The target, an Imm1 family immunity protein from Prauserella: MTATAPLLDHEDVLLAGADDAEQVIEQLAEHNRRRERDETGLCWWLQCQPGDEAPALLVGVRGEVGALQWFEGAHAVAPEQGANGDRVDYFTRWGHHNSVPPHVEVPLDTVHAAVREFASTGQQPTCVQWTETQL

The starting design, a 67-residue minibinder: KFYKGKDYAYVEINGNIYYFILGKSENKKRPPIDKKNEEELTKEQYIELLKKSLSKRMFRIILKLLQ

Folding the sequences together gives this model.
């Protein structure tokens, strides 16, 4: 037994394998339903290896859309088809701010697909076409 | 240069603005930028605000960019 709390009770979420994806997706949906402001989102950092420098998938939810960025160190990529025209504010449940750049937001189904692939493979999701982005 | 307003801080690096909202609130509305009431910060002051306001991972990423 390696986890005693819901995965999204952690700001940095360590995924142990493919079985974690549906828990993450269900919890994303629950937190999304409880949001109080349409203009802000909630976000978490997913990683499949321990450590602050491990590659990470930033995931967020904001109503019918969510945010995706892939990080390797200080290099960030975002979905080529990301739709937001301006920066959008996402926060962790602990109030830490993440102002995502333009062209980061995708439909929730795309967020879910990326989560499933990342949890299963431990690798940058291929279900998304990525492009360089600012932080 | 590093700047702080009442409820935000930012730095411009290579034409990009790395802006964050001060404090902790998952539902905080973005404060408008009010350049008339900004103060310039030292790098050290900015880093202390970053540490309090960003997730651990984002703090480390921005800190590396400030090198």
């Amino acid at each position: 037994m390696t986890a005693t709390a819901p995965l999204l009770d952690h700001e940095d979420v360590l995924l142990a394998g493919a079985d974690d994806a549906e828990q993450v997706i269900e919890q994303l949906a629950e937190h999304n339903r409880r949001r109080e402001r349409d203009e802000t989102g909630l976000c978490w950092w997913l990683q499949c290896q321990p450590g602050d420098e491990a590659p990470a998938l930033l995931v967020g939810v904001r109503g019918e859309v969510g945010a995706l960025q892939w990080f390797e160190g200080a290099h960030a990529v975002a979905p080529e088809q990301g739709a937001n025209g301006d920066r959008v504010d996402y926060f962790t449940r602990w109030g830490h701010h993440n102002s995502v750049p333009p062209h980061v937001e995708v439909p929730l189904d795309t967020v879910h697909a990326a989560v499933r692939e990342f949890a299963s493979t431990g690798q940058q999701p291929t279900c998304v076409q990525w492009t360089e982005t600012q932080l | 240069k590093f700047y702080k307003g009442k409820d935000y801080a930012y730095v411009e690096i290579n034409g990009n603005i790395y802006y964050f909202i001060l404090g902790k609130s998952e539902n905080k509305k973005r404060p408008p930028i009010d350049k008339k009431n900004e103060e310039e910060l030292t790098k050290e002051q900015y880093i202390e605000l970053l540490k309090k306001s960003l997730s651990k991972r984002m703090f480390r990423i921005i800190l590396k960019l400030l090198q």

The site spans target strands and neighbouring loops. The binder's second helix meets target Trp45 and Phe71, with acidic Asp52 and Glu53 nearby. Its third strand, the following loop and the end of its first helix meet the target stretch from Asp89 to Ser99.

All structures and effects on binding described here are computed predictions, not laboratory measurements. Each mutant is made from, and compared with, the incumbent, the best binder design so far.

Q: Binder loop residue Glu26 rests against target Leu42. What does p.Glu26Ser do?

A: The mutant ranks better and becomes the incumbent. Serine only grazes target Leu42, Phe91 and their neighbours, and binder Arg60 loses its salt bridge to target Asp52. Removing a charge beside hydrophobic side chains may be what helps.

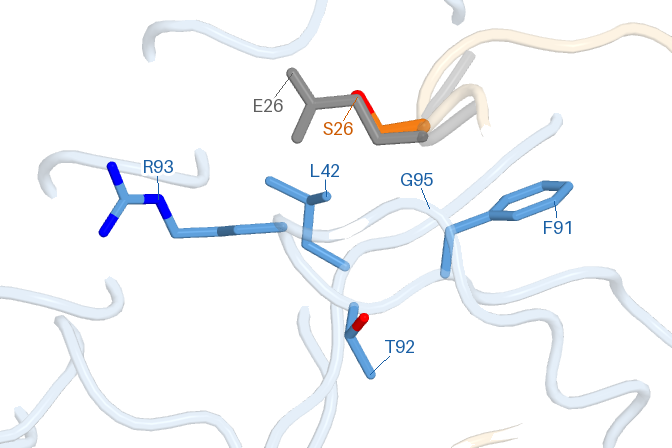
The edit p.Glu26Ser, old side chain gray and new orange, with target residues including Leu42 and Phe91 in blue. These views use one predicted model apiece and draw its polar contacts as dashes; only those that persist from model to model count as bonds in the text.

Q: Binder loop residue Ser55 touches target Glu11 and hydrogen-bonds to target Trp45. How does p.Ser55Val fare?

A: It ranks worse. Valine makes no lasting target contact, and backbone hydrogen bonds from binder Ile21 and Ser53 to target His97 disappear. The serine hydroxyl probably helps seat this whole region.

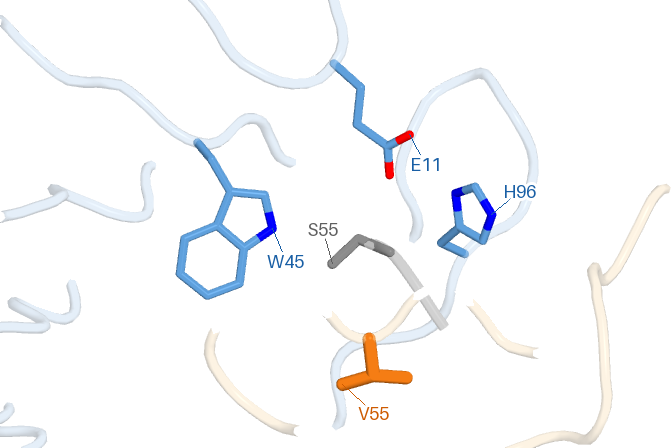
The edit p.Ser55Val with target Glu11, Trp45 and His96.

Q: In the binder's third strand, Ile21 lies against target His97 and hydrogen-bonds to it through the backbone. What about p.Ile21Tyr?

A: This mutant ranks worse. Tyrosine still touches His97, but the hydrogen bond goes, as does binder Arg30's salt bridge to target Asp89. The larger ring may push the strand out of position.

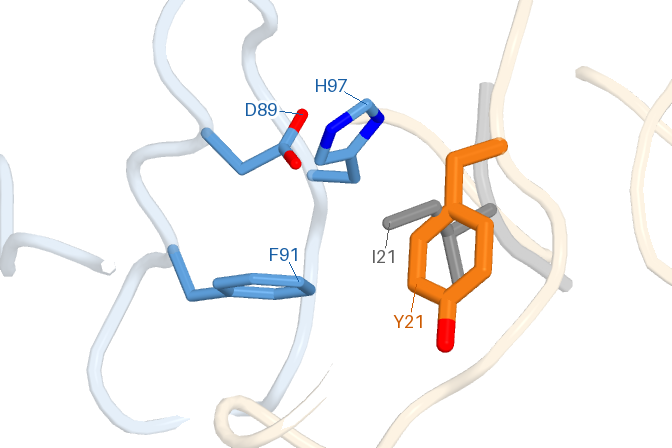
The edit p.Ile21Tyr with target Asp89, Phe91 and His97.

Q: Next door, binder Phe20 only brushes target His97. What follows from p.Phe20His?

A: The ranking hardly moves, so phenylalanine stays. Histidine makes the same marginal contact, suggesting that neither ring contributes much to the interface.

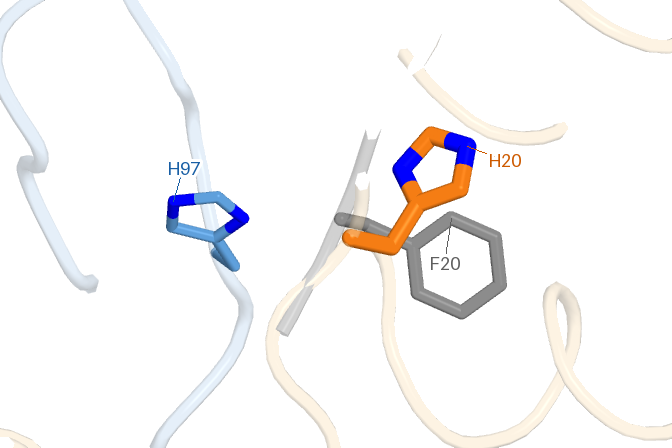
The edit p.Phe20His beside target His97.

Q: Binder loop residue Arg30 forms a salt bridge with target Asp89. Where does p.Arg30His land?

A: It ranks worse than the incumbent. Histidine touches Asp89 without forming the bridge, probably because it is shorter and mostly uncharged.

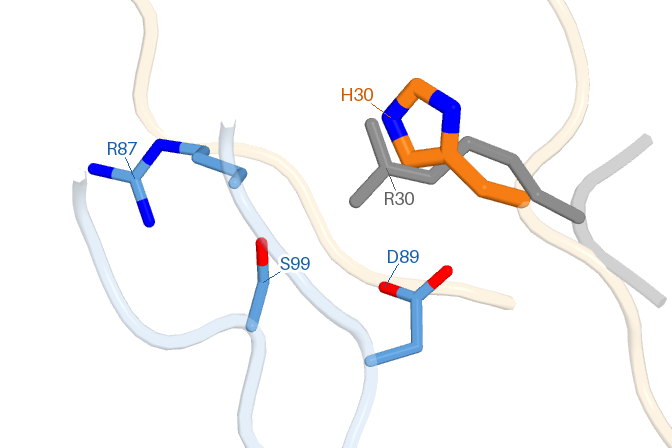
The edit p.Arg30His with target Arg87, Asp89 and Ser99.

Q: From the binder's second helix, Arg57 lies against target Trp45 and Ala56 and hydrogen-bonds to target Gln47 and the backbone of Asp52 and Ala54. What happens with p.Arg57Asp?

A: The mutant ranks far worse. It cannot be placed reliably on the target, so its contacts are unknown. Aspartate lacks arginine's reach and hydrogen-bond donors, and its negative charge is likely unwelcome beside an acidic loop.

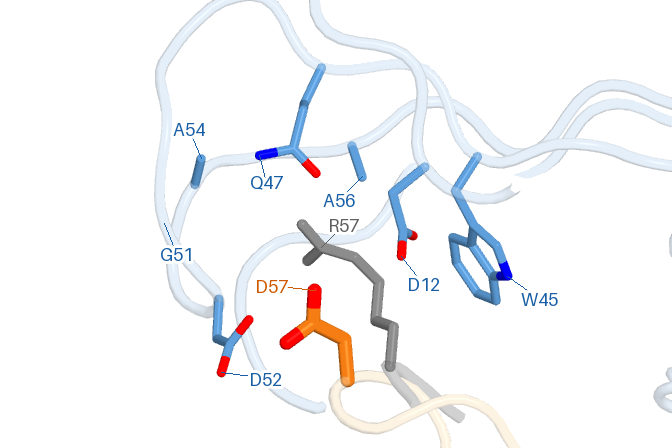
The p.Arg57Asp mutant laid onto the incumbent's pose, with target residues including Trp45, Gln47 and Asp52.

Q: Binder loop residue Leu54 skims target His96 and His97. Does p.Leu54Ala matter?

A: It ranks about the same and is not kept. Alanine skims the same pair, so leucine's extra bulk seems to offer the target little.

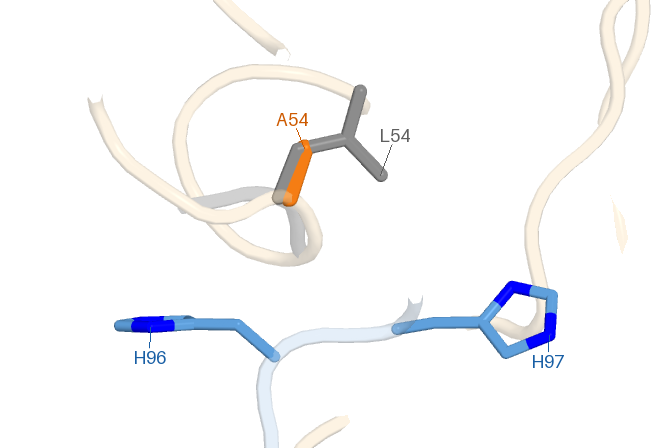
The edit p.Leu54Ala with target His96 and His97.

Q: Ile61, in the binder's second helix, nestles against target Phe71, Ala74 and Leu135. How does p.Ile61Phe compare?

A: It ranks worse, although phenylalanine keeps those partners and adds target His75 and Ala76. The contacts do not explain the drop, though the rigid ring may fit this hydrophobic patch less comfortably.

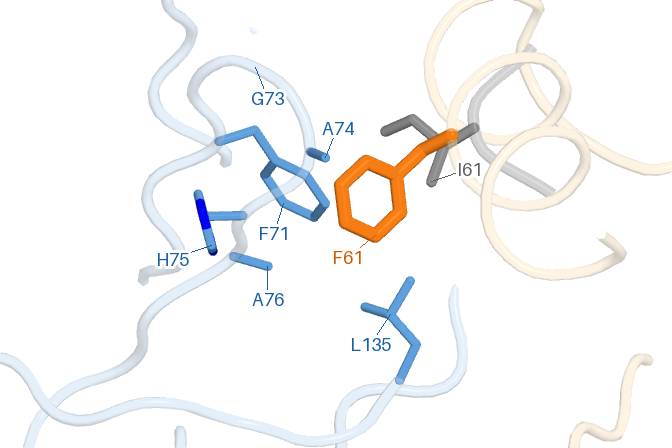
The edit p.Ile61Phe with target residues including Phe71, Ala74 and Leu135.

Q: Ser53, in the binder's first helix, shares a backbone-to-backbone hydrogen bond with target His97. What comes of p.Ser53Lys?

A: The result ranks worse. That bond survives, while binder Asn27 loses its hydrogen bond to target Glu36 and binder Arg60 regains its bridge to target Asp52. The cost may be indirect, as nothing in the local contact accounts for it.

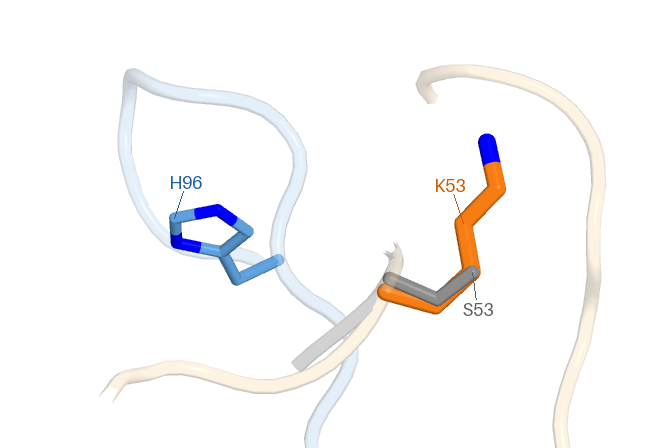
The edit p.Ser53Lys beside target His96.

Q: Binder loop residue Lys28 leans on target Phe91. What does p.Lys28Gln bring?

A: This mutant ranks better and takes over as incumbent, carrying Ser26 with it. Glutamine stays against Phe91, which binder Ile21 now touches too. Binder Ser26 reaches target Arg93, and binder Arg30 hydrogen-bonds to the backbone of target Arg87. A neutral, flexible side chain may let the loop settle near these target arginines.

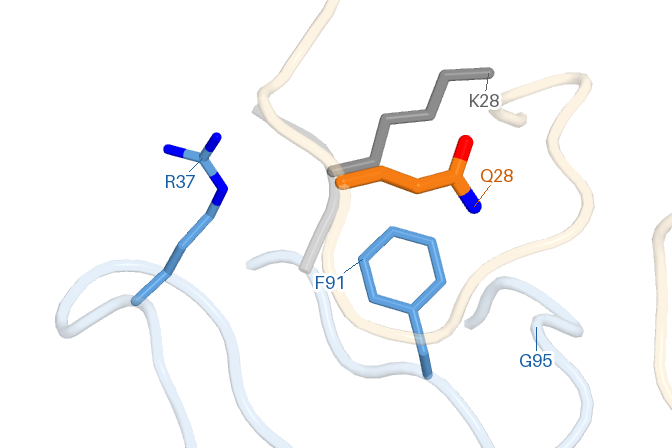
The edit p.Lys28Gln with target Arg37, Phe91 and Gly95.

Q: With binder Gln28 now against target Phe91, what about p.Gln28His?

A: It ranks worse, and glutamine remains. Histidine only grazes target Thr40 and Phe91, while the contacts just gained by binder Ile21 and Ser26 give way to others. Neutrality alone seems insufficient; glutamine's shape and flexibility probably count too.

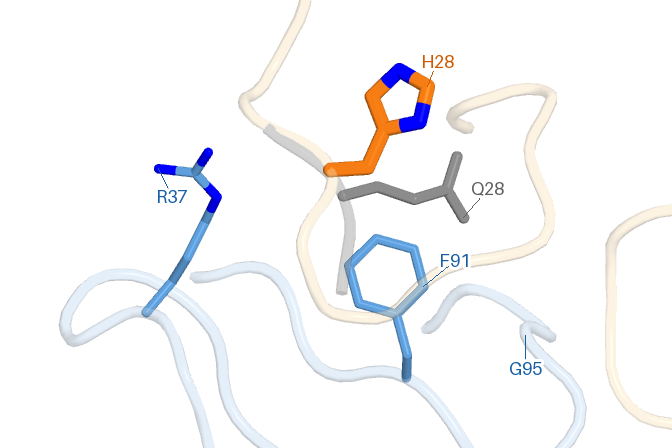
The edit p.Gln28His with target Arg37, Phe91 and Gly95.

Q: Lys56, in the binder's second helix, has only faint contact with target Glu11 and Asp52. How does p.Lys56Tyr do?

A: It ranks roughly level with the incumbent and is set aside. Tyrosine settles against Asp52, but binder Asn27 loses contact with target Arg37, perhaps an even trade.

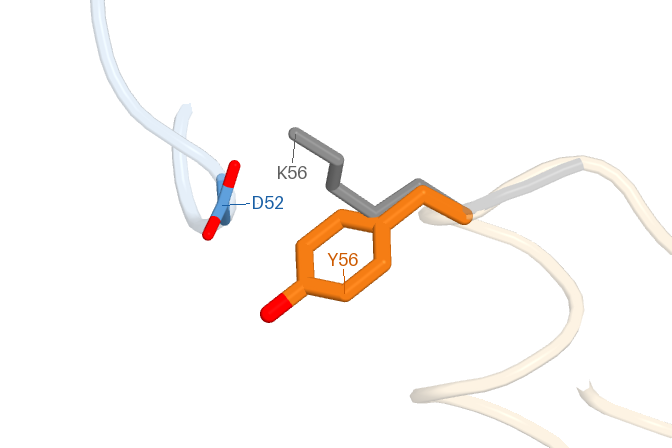
The edit p.Lys56Tyr beside target Asp52.

Q: Binder loop residue Lys24 lightly touches target Trp94 and Gly95. What is the effect of p.Lys24Ser?

A: The ranking is essentially unchanged, and lysine stays. Serine touches the same residues just as lightly, which suggests a peripheral position.

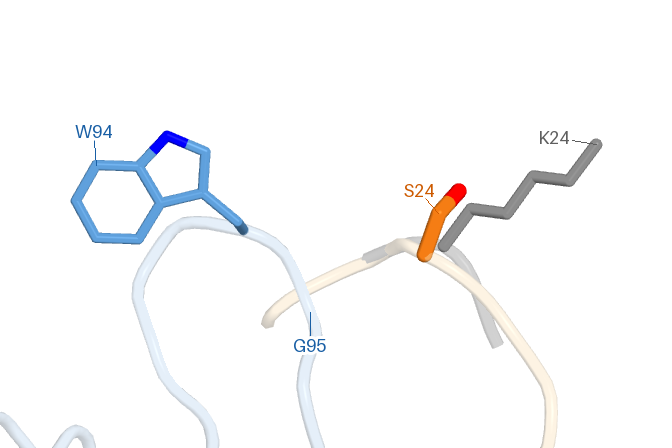
The edit p.Lys24Ser with target Trp94 and Gly95.

Q: Binder Leu54 still sits at the fringe of target His96 and His97. What does p.Leu54Met do?

A: It ranks about even, leaving the incumbent in place. Methionine engages the pair no more than leucine or alanine does, so this loop position appears tolerant of size.

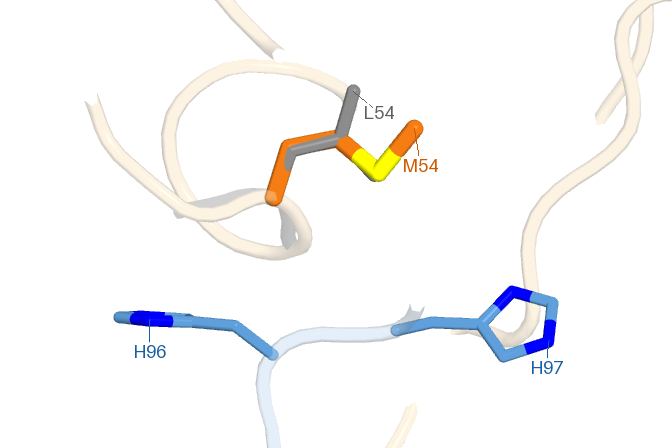
The edit p.Leu54Met with target His96 and His97.

Q: Binder loop residue Lys29 lies along target Arg37. Where does p.Lys29Asn rank?

A: Worse than the incumbent. Asparagine keeps the contact and even adds a hydrogen bond to Arg37, so the contacts leave this outcome unexplained. An extra hydrogen bond does not guarantee a better design.

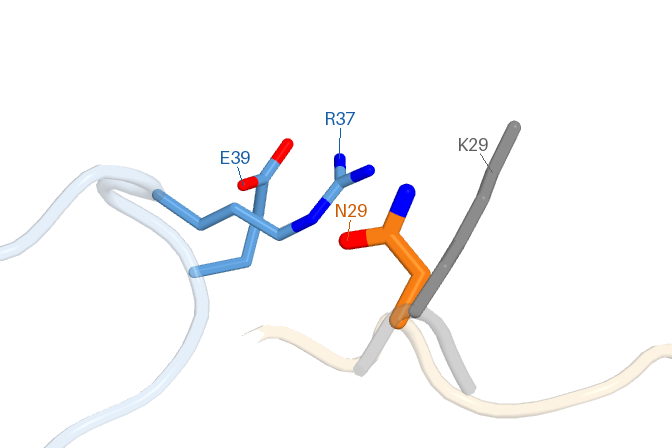
The edit p.Lys29Asn with target Arg37 and Glu39.

Q: In the binder's helices, Tyr46 has no stable target contact, Ser53 pairs its backbone with that of target His97, and Lys56 brushes target Glu11 and Asp52. What happens when p.Tyr46Phe, p.Ser53His and p.Lys56Tyr come together?

A: The mutant ranks better, and all three edits are kept. Phe46 has no stable target contact either, and His53 preserves the backbone bond. Tyr56 both touches and hydrogen-bonds to target Asp52, against which binder Arg60 no longer packs. No single edit can take the credit: p.Lys56Tyr alone makes little difference, and the others are not tried separately.

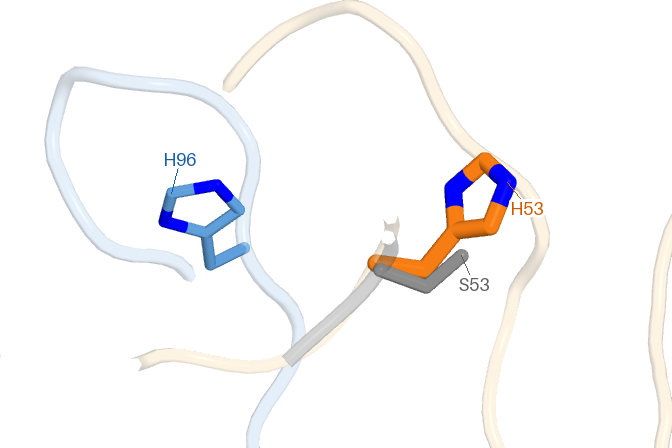
The edit p.Ser53His beside target His96.

This last mutant is the best design overall, carrying p.Glu26Ser, p.Lys28Gln, p.Tyr46Phe, p.Ser53His and p.Lys56Tyr. It ranks far better than the start, and its interface is predicted with confidence.

Its sequence: KFYKGKDYAYVEINGNIYYFILGKSSNQKRPPIDKKNEEELTKEQFIELLKKHLSYRMFRIILKLLQ

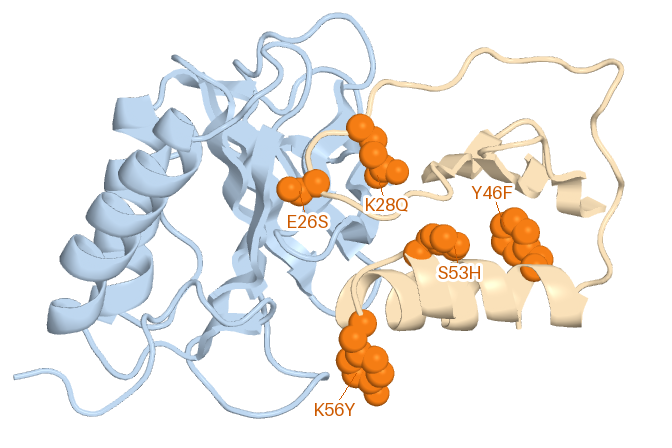
The final complex, target pale blue and binder pale orange, with side chains that differ from the start as orange spheres.

What, then, does this target want? Around target Trp45 and Phe71, the predictions favor a small hydroxyl at binder position 55, arginine's long hydrogen-bonding side chain at 57, and aliphatic isoleucine at 61. Binder Met58 covers both target rings, though it is never varied. Along the other stretch, they favor binder Arg30 paired with target Asp89, and backbone hydrogen bonds from binder positions 21 and 53 to target His97.

In the binder's loop, they prefer small, neutral serine at 26, glutamine at 28 and lysine at 29. Binder Phe46, His53 and Tyr56 are supported only as a set, while positions 20, 24 and 54 tolerate the replacements tried.

The predictions argue most strongly against aspartate at binder position 57. They also disfavor the bulky rings tried at 21 and 61, histidine at 28 or 30, asparagine at 29, lysine at 53 and valine at 55.